Mutating a nanobody against a Shewanella Fis family protein

A lone tyrosine stood among leucines and smaller polar residues on a largely helical surface of the target, a putative Fis family transcriptional regulator from Shewanella, possibly represented here by just one domain. The binder was a nanobody. All structures and outcomes came from computer prediction, and none was confirmed by experiment.

Target sequence: MKKSDKKIEHNIREALTQVCETALENVEGFEWLTHRVHYGNVAGSIQITCVFGSSSELSSAKSAQHDEYLYQLIKLALSSIDIDIKDIKRHVSFECEDPYTKSKRTLCDVSDLA

Starting nanobody: QVQLQESGGGLVQAGGSLRLSCAASRSILLGWVMNWYRQPPGMQRELVATIDFNGRTDYADSVKGRFTISRDRARNTVYLQMNSLKPEDTGVYYCNAKELVPPNGGPQDYWGQGTQVTVSS

In silico complex, binder last:
């Protein structure tokens, strides 16, 4: 990873950590998010996945328009680090934990320190 | 909804210093911009300093180099350090919070009650 890529990744993680902290306070059912990115084309390739605790909580969040809130929050956070996303909805997906899966997370998982 | 409480105003001689505090009733995280405004006697309220959620700051030209805005995220508090005070800095200082991406609709402004700063010659 180039030195400039490490700086960009640090800035992305810091911005998305703020998204996660804010979402944990304001969006019932939100649990964590993760991202992936190709450093040759950050604005075109970045993908953020927001994870909810259950399908019913995700449905409730969408009924309250919290999916639109999360789109705008992520767009704002990325814009603050000079990453301007043309169509944010193409870069954000929503998932829920299946009660039958073993993979659970309850904290923001955007830190590169792990 | 957020409530803002200013403190730290008072009477000070020209050349002196004061530190204003603004305590917020909830977290001031992503999507919040915190401002200090002042209203000199008989004049309109004017922006003095701003700090965004990334810690980026901006200042009115009249206070650059003398005033510093900062924040303590753990205490939900924003500060205005005012040095080299001049009589023209006299006025009521207001804390303002703007929620740029509110969960239920458009932007909202929240204002404190203000704290008096008086700078004597």
């Amino acid at each position: 990873m180039k030195k400039s890529d490490k700086k960009i990744e640090h800035n992305i993680r810091e911005a998305l950590t703020q998204v996660c902290e804010t979402a944990l306070e304001n969006v019932e059912g939100f649990e964590w998010l993760t991202h992936r990115v190709h450093y040759g084309n950050v604005a075109g390739s970045i993908q953020i996945t927001c994870v909810f605790g259950s399908s019913s909580e995700l449905s409730s969040a969408k009924s309250a328009q919290h999916d639109e809130y999360l789109y705008q929050l992520i767009k704002l956070a990325l814009s603050s680090i000079d990453i301007d996303i043309k169509d944010i909805k193409r870069h954000v997906s929503f998932e829920c934990e299946d009660p039958y899966t073993k993979s659970k997370r309850t904290l923001c998982d955007v830190s590169d320190l792990a | 909804q957020v409530q803002l409480q200013e403190s730290g105003g008072g009477l000070v001689q020209a050349g002196g210093s004061l530190r204003l505090s603004c305590a917020a009733s909830r977290s001031i995280l992503l999507g919040w911009v915190m401002n200090w405004y002042r209203q000199p006697p008989g004049m309109q309220r004017e922006l003095v300093a701003t700090i965004d959620f990334n810690g980026r700051t901006d200042y009115a030209d009249s206070v650059k180099g003398r005033f510093t805005i900062s924040r303590d995220r753990a205490r939900n508090t924003v500060y205005l350090q005012m040095n080299s005070l001049k009589p023209e800095d006299t006025g009521v200082y207001y804390c303002n919070a703007k929620e740029l991406v509110p969960p239920n609709g458009g932007p909202q402004d929240y204002w404190g009650q203000g704290t008096q700063v008086t700078v004597s010659s």

Residues were numbered sequentially along each chain, not by an antibody scheme. Each round was made on the best design so far, called the template, and compared with it.

Round 1. N54Q lengthened a side chain in the binder's CDR2 that had hydrogen-bonded to target Q18. Binding-wise, the variant was predicted to be essentially unchanged. Q54 lay against target S80 instead, and binder R56 lost its hydrogen bond to the S80 backbone. Neither bond seemed essential, and the starting design remained the template.

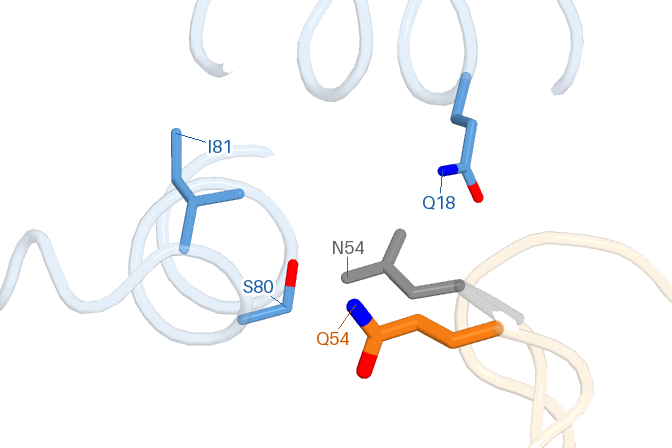
N54Q near target Q18, S80 and I81, with the old side chain in gray, the new one in orange and target residues in blue. Dashes in these pictures mark polar contacts in a single prediction; the text goes by what most predictions agree on, which may be fewer bonds.

Round 2. P103W replaced a CDR3 proline that had rested against target N26 and Y69. The mutation made predicted binding much weaker and was dropped. No reliable arrangement of the complex emerged, perhaps because the bulky indole could not fit where the compact proline had been.

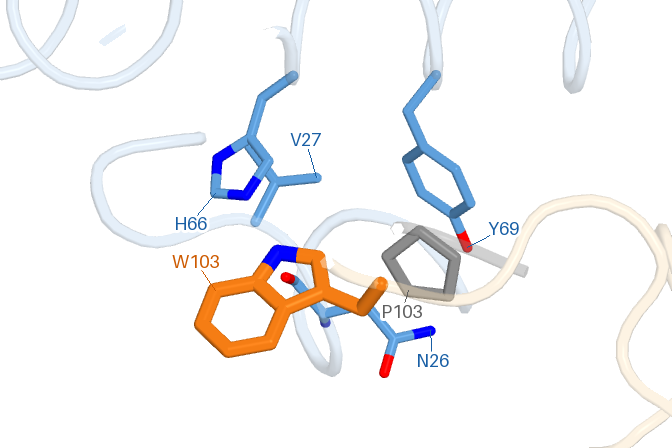
P103W near target N26, V27, H66 and Y69.

Round 3. L30I altered a CDR1 leucine that had nestled among target Q18, V19, L73 and A77, with its backbone hydrogen-bonded to T22. Modelled with the target, the variant was seemingly a weaker binder, and it was not kept. Its placement was uncertain. Isoleucine matches leucine in size but branches closer to the backbone, a shape that may have suited this hydrophobic patch less well.

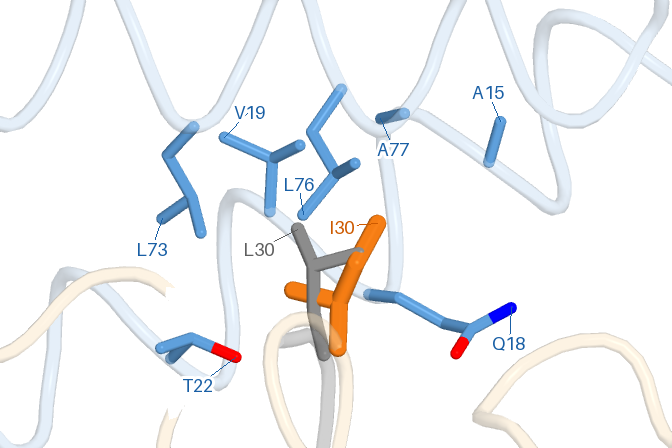
L30I among target Q18, V19, T22, L73, L76 and A77.

Round 4. L30F/P103I changed both the CDR1 leucine beside target V19 and L73 and the CDR3 proline beside N26 and Y69. On this prediction, the pair would make binding stronger, and it became the template. F30 touched Q18, L73, L76 and A77, while I103 added H66 to the proline's contacts. The V19 contact and the hydrogen bonds to T22 and the S80 backbone were absent from this model. Broader nonpolar contact may have outweighed those losses, but neither mutation could be credited alone.

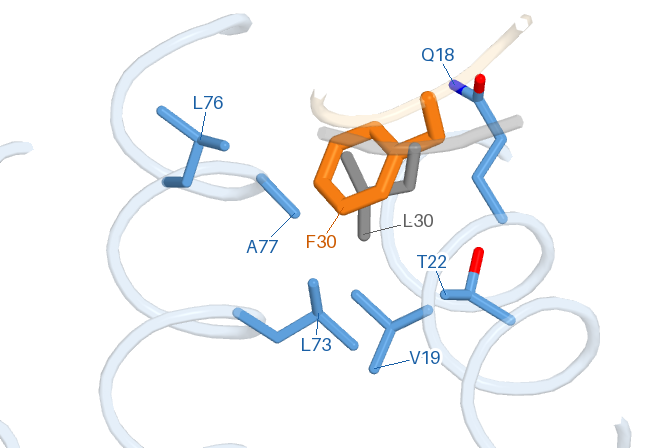
L30F among target Q18, V19, T22, L73, L76 and A77.

Round 5. L100I moved the branch point of a CDR3 leucine that had leaned on target L76. Predicted binding to the target was reduced, so L100 stayed. I100 only grazed L76, although the backbone of binder F30 regained its hydrogen bond to T22. Leucine's fork, farther from the backbone, probably reached L76 more effectively.

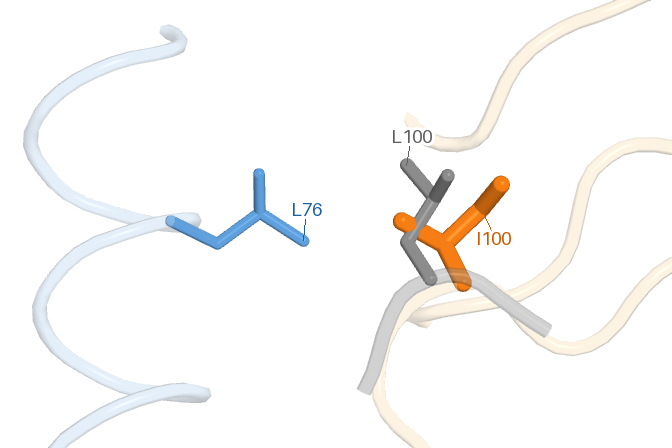
L100I beside target L76.

Round 6. F53L removed the CDR2 aromatic ring that had covered target L76 and S80. With this mutation, the complex was expected to form far less readily, and the template was retained. The binder could not be placed with confidence. Leucine is also hydrophobic, so the breadth and flatness of the ring were probably what it lacked.

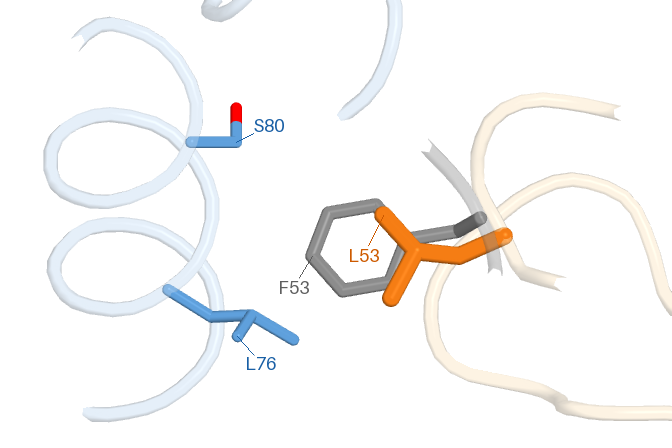
F53L beside target L76 and S80.

Round 7. F30I put an aliphatic side chain in place of the CDR1 ring that had touched target Q18, L73, L76 and A77. The variant's computed binding was impaired, and F30 was kept. I30 picked up V19 and T22 but missed L76. Isoleucine had now fallen short of both leucine and phenylalanine, suggesting a poor match of shape despite ample contact.

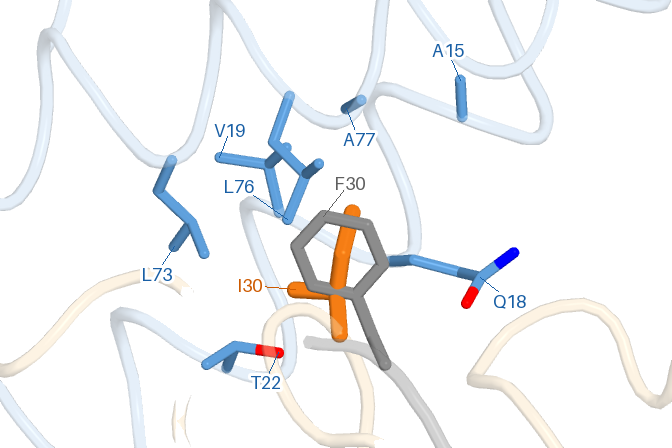
F30I among target Q18, V19, T22, L73, L76 and A77.

Round 8. F53W enlarged the CDR2 ring that lay over target L76 and S80. It made predicted binding stronger and joined L30F/P103I in the template. W53 touched the same residues, and binder R56 recovered its hydrogen bond to the S80 backbone. The wider indole may have covered this part of the helix more fully.

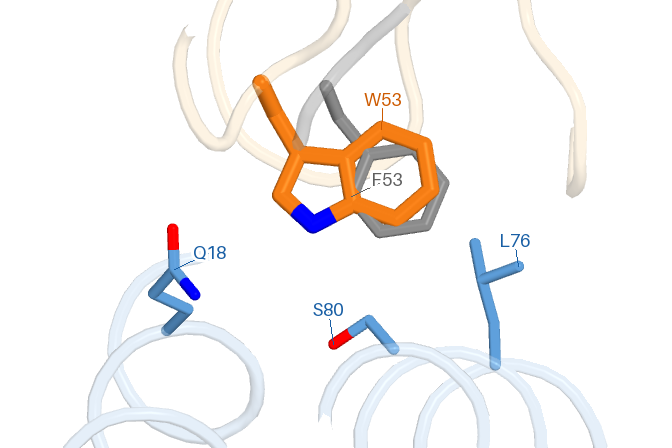
F53W near target Q18, L76 and S80.

Round 9. W53Y exchanged that indole, still over target L76 and S80, for a phenol. In the modelled complex, the variant appeared a much weaker binder and was discarded. Y53 kept both contacts, but binder F30 lost the touch on V19 that it had in this template, and the R56 hydrogen bond disappeared. Since phenylalanine had served here, ring size alone was an unlikely explanation; the hydroxyl may have been poorly accommodated.

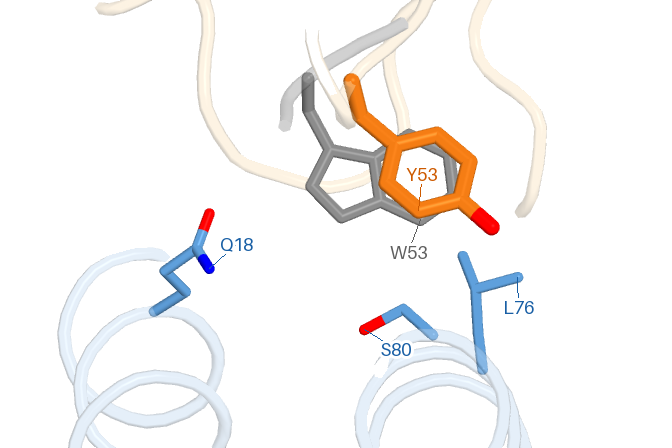
W53Y near target Q18, L76 and S80.

Round 10. F30R introduced a positive charge into CDR1, where the ring had contacted target Q18, V19, L73, L76 and A77. By this prediction, it would weaken binding greatly, and it was not carried forward. No dependable model of the complex resulted. Burying a charge among mostly nonpolar side chains would cost it its surrounding water, a likely reason for the decline.

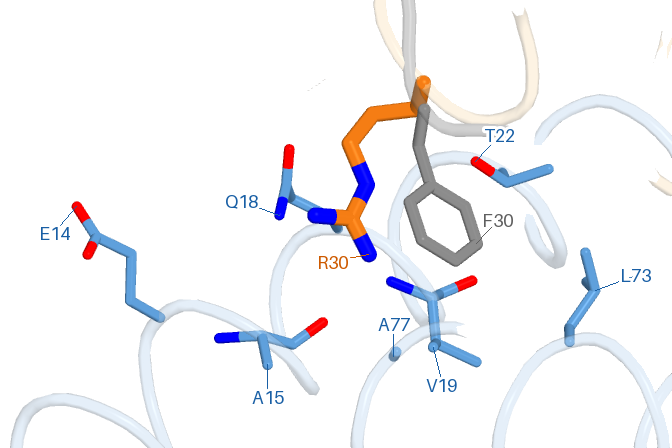
F30R, laid onto the template's pose, among target Q18, V19, T22, L73 and A77.

Round 11. W53R placed arginine at the CDR2 position that had covered target L76 and S80. Computed binding to the target was sharply reduced, leaving the template as it was. The binder's position became uncertain. Arginine is long and has a flat tip, but its charge and flexibility probably made it a poor cover for L76.

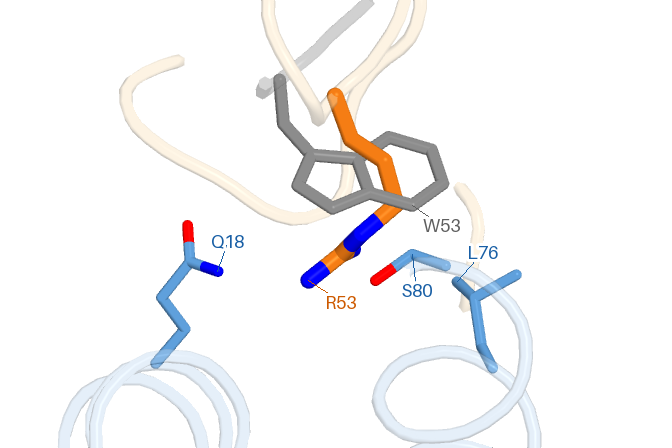
W53R, laid onto the template's pose, near target Q18, L76 and S80.

Round 12. W53I substituted a small, branched hydrocarbon for the same indole over target L76 and S80. The complex was predicted to form much less readily, and W53 was retained. As with leucine, no trustworthy binding arrangement was found, supporting the inference that hydrophobicity without a broad ring was insufficient here.

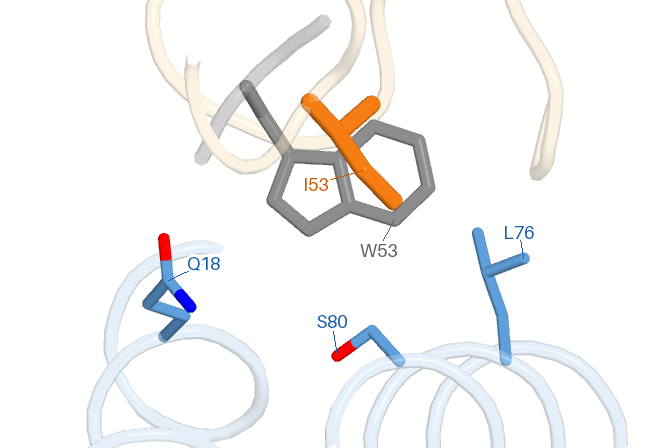
W53I, laid onto the template's pose, near target Q18, L76 and S80.

Round 13. I28L changed a CDR1 residue that had made no consistent contact with the target. In terms of predicted binding, the variant was improved, and it became the template. L28 made no lasting contact either, so the contacts did not explain the gain. An effect on the shape of the loop bearing F30 was one possibility.

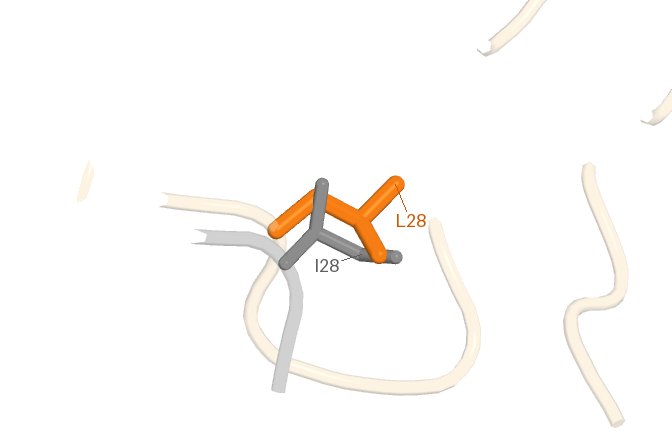
I28L, with no target residue close enough to be drawn.

Round 14. N54D gave a negative charge to the CDR2 asparagine, which by then only brushed target S80. It made little difference to predicted binding, and N54 stayed. D54 lightly touched Q18 and S80. Together with N54Q, this suggested a peripheral position that tolerated different polar side chains.

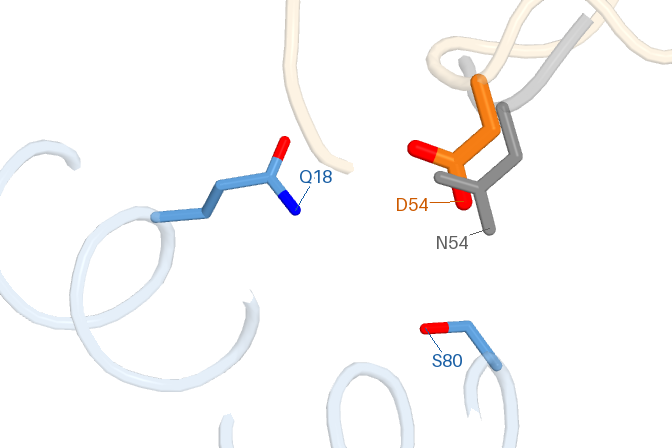
N54D near target Q18 and S80.

Round 15. G31R/V101S changed a CDR1 glycine that had skimmed target L76 and a CDR3 valine that had sat among Y69, Q72, L73 and L76. Modelled with the target, the double variant seemed a far weaker binder and was set aside. It found no convincing position on the target. Crowding by arginine, the loss of valine's nonpolar surface, or both could have been responsible.

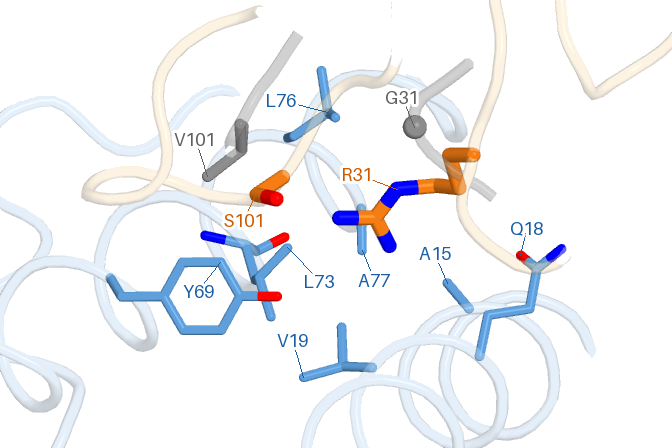
G31R/V101S, laid onto the template's pose, near target Q18, V19, Y69, L73, L76 and A77.

Round 16. V101F enlarged that CDR3 valine, the neighbour of target Y69, Q72, L73 and L76. On this prediction, binding would be much weaker, so V101 remained. F101 kept Q72 and L76 but lost Y69 and L73. The ring was probably too large to settle into the space that valine had filled.

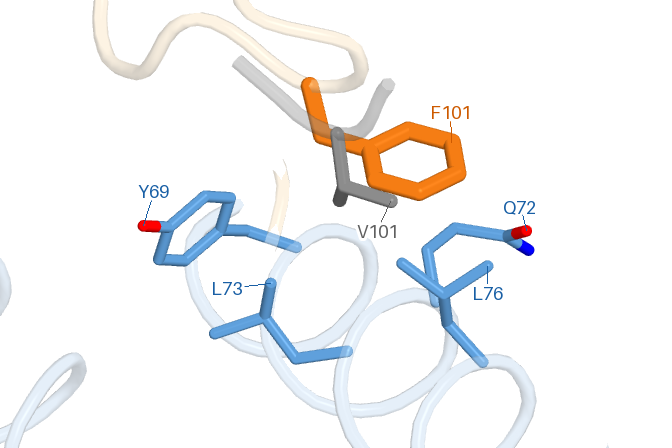
V101F among target Y69, Q72, L73 and L76.

Round 17. G31A added a methyl group to the CDR1 glycine at the edge of target L76. Predicted binding fell steeply, and the mutation was not adopted. A31 still made only slight contact with L76, but the binder shifted on the target. The position may have lacked room for a side chain, or needed a backbone conformation that glycine adopts most easily; either would also fit round 15.

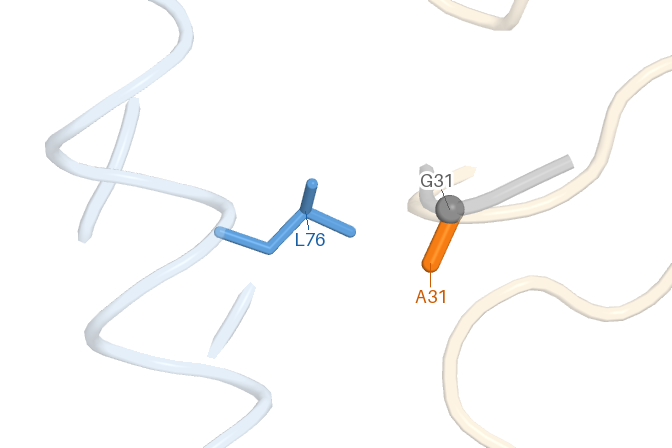
G31A beside target L76.

The best design overall was the template from round 13, carrying I28L/L30F/F53W/P103I. It was predicted to bind far better than the starting nanobody, and its interface was modelled with confidence.

Final nanobody: QVQLQESGGGLVQAGGSLRLSCAASRSLLFGWVMNWYRQPPGMQRELVATIDWNGRTDYADSVKGRFTISRDRARNTVYLQMNSLKPEDTGVYYCNAKELVPINGGPQDYWGQGTQVTVSS

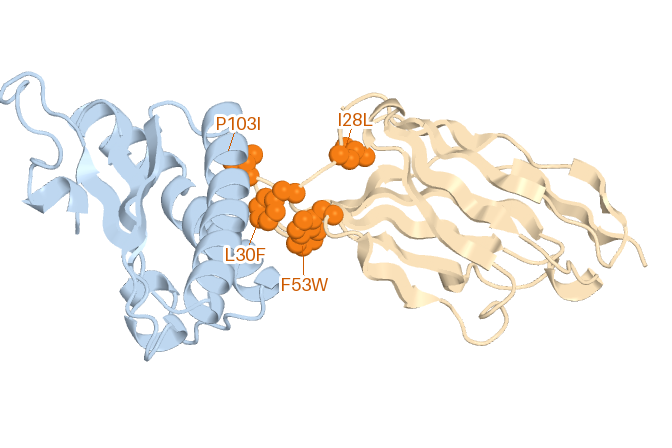
The final complex, with the target in pale blue, the binder in pale orange and the side chains that differ from the start as orange spheres.

The predictions favored a binder that surrounded target L76 and its neighbours with closely fitted nonpolar side chains. In CDR1, this meant phenylalanine at position 30, against target Q18, V19, L73, L76 and A77. In CDR2, it meant a broad ring at 53 over L76 and S80, with tryptophan preferred to phenylalanine. In CDR3, it meant leucine at 100 against L76, a compact valine at 101 among Y69, Q72, L73 and L76, and isoleucine at 103 beside N26, H66 and Y69, although that isoleucine was introduced only together with F30.

Around this core, the predictions favored binder G31 and L28, accepted several polar residues at 54, and gave no sign that the hydrogen bond from R56 to target S80 was indispensable. They disfavored arginine or isoleucine at binder positions 30 and 53, leucine or tyrosine at 53, isoleucine at 100, even a methyl group at 31, and the bulk of phenylalanine at 101 or tryptophan at 103.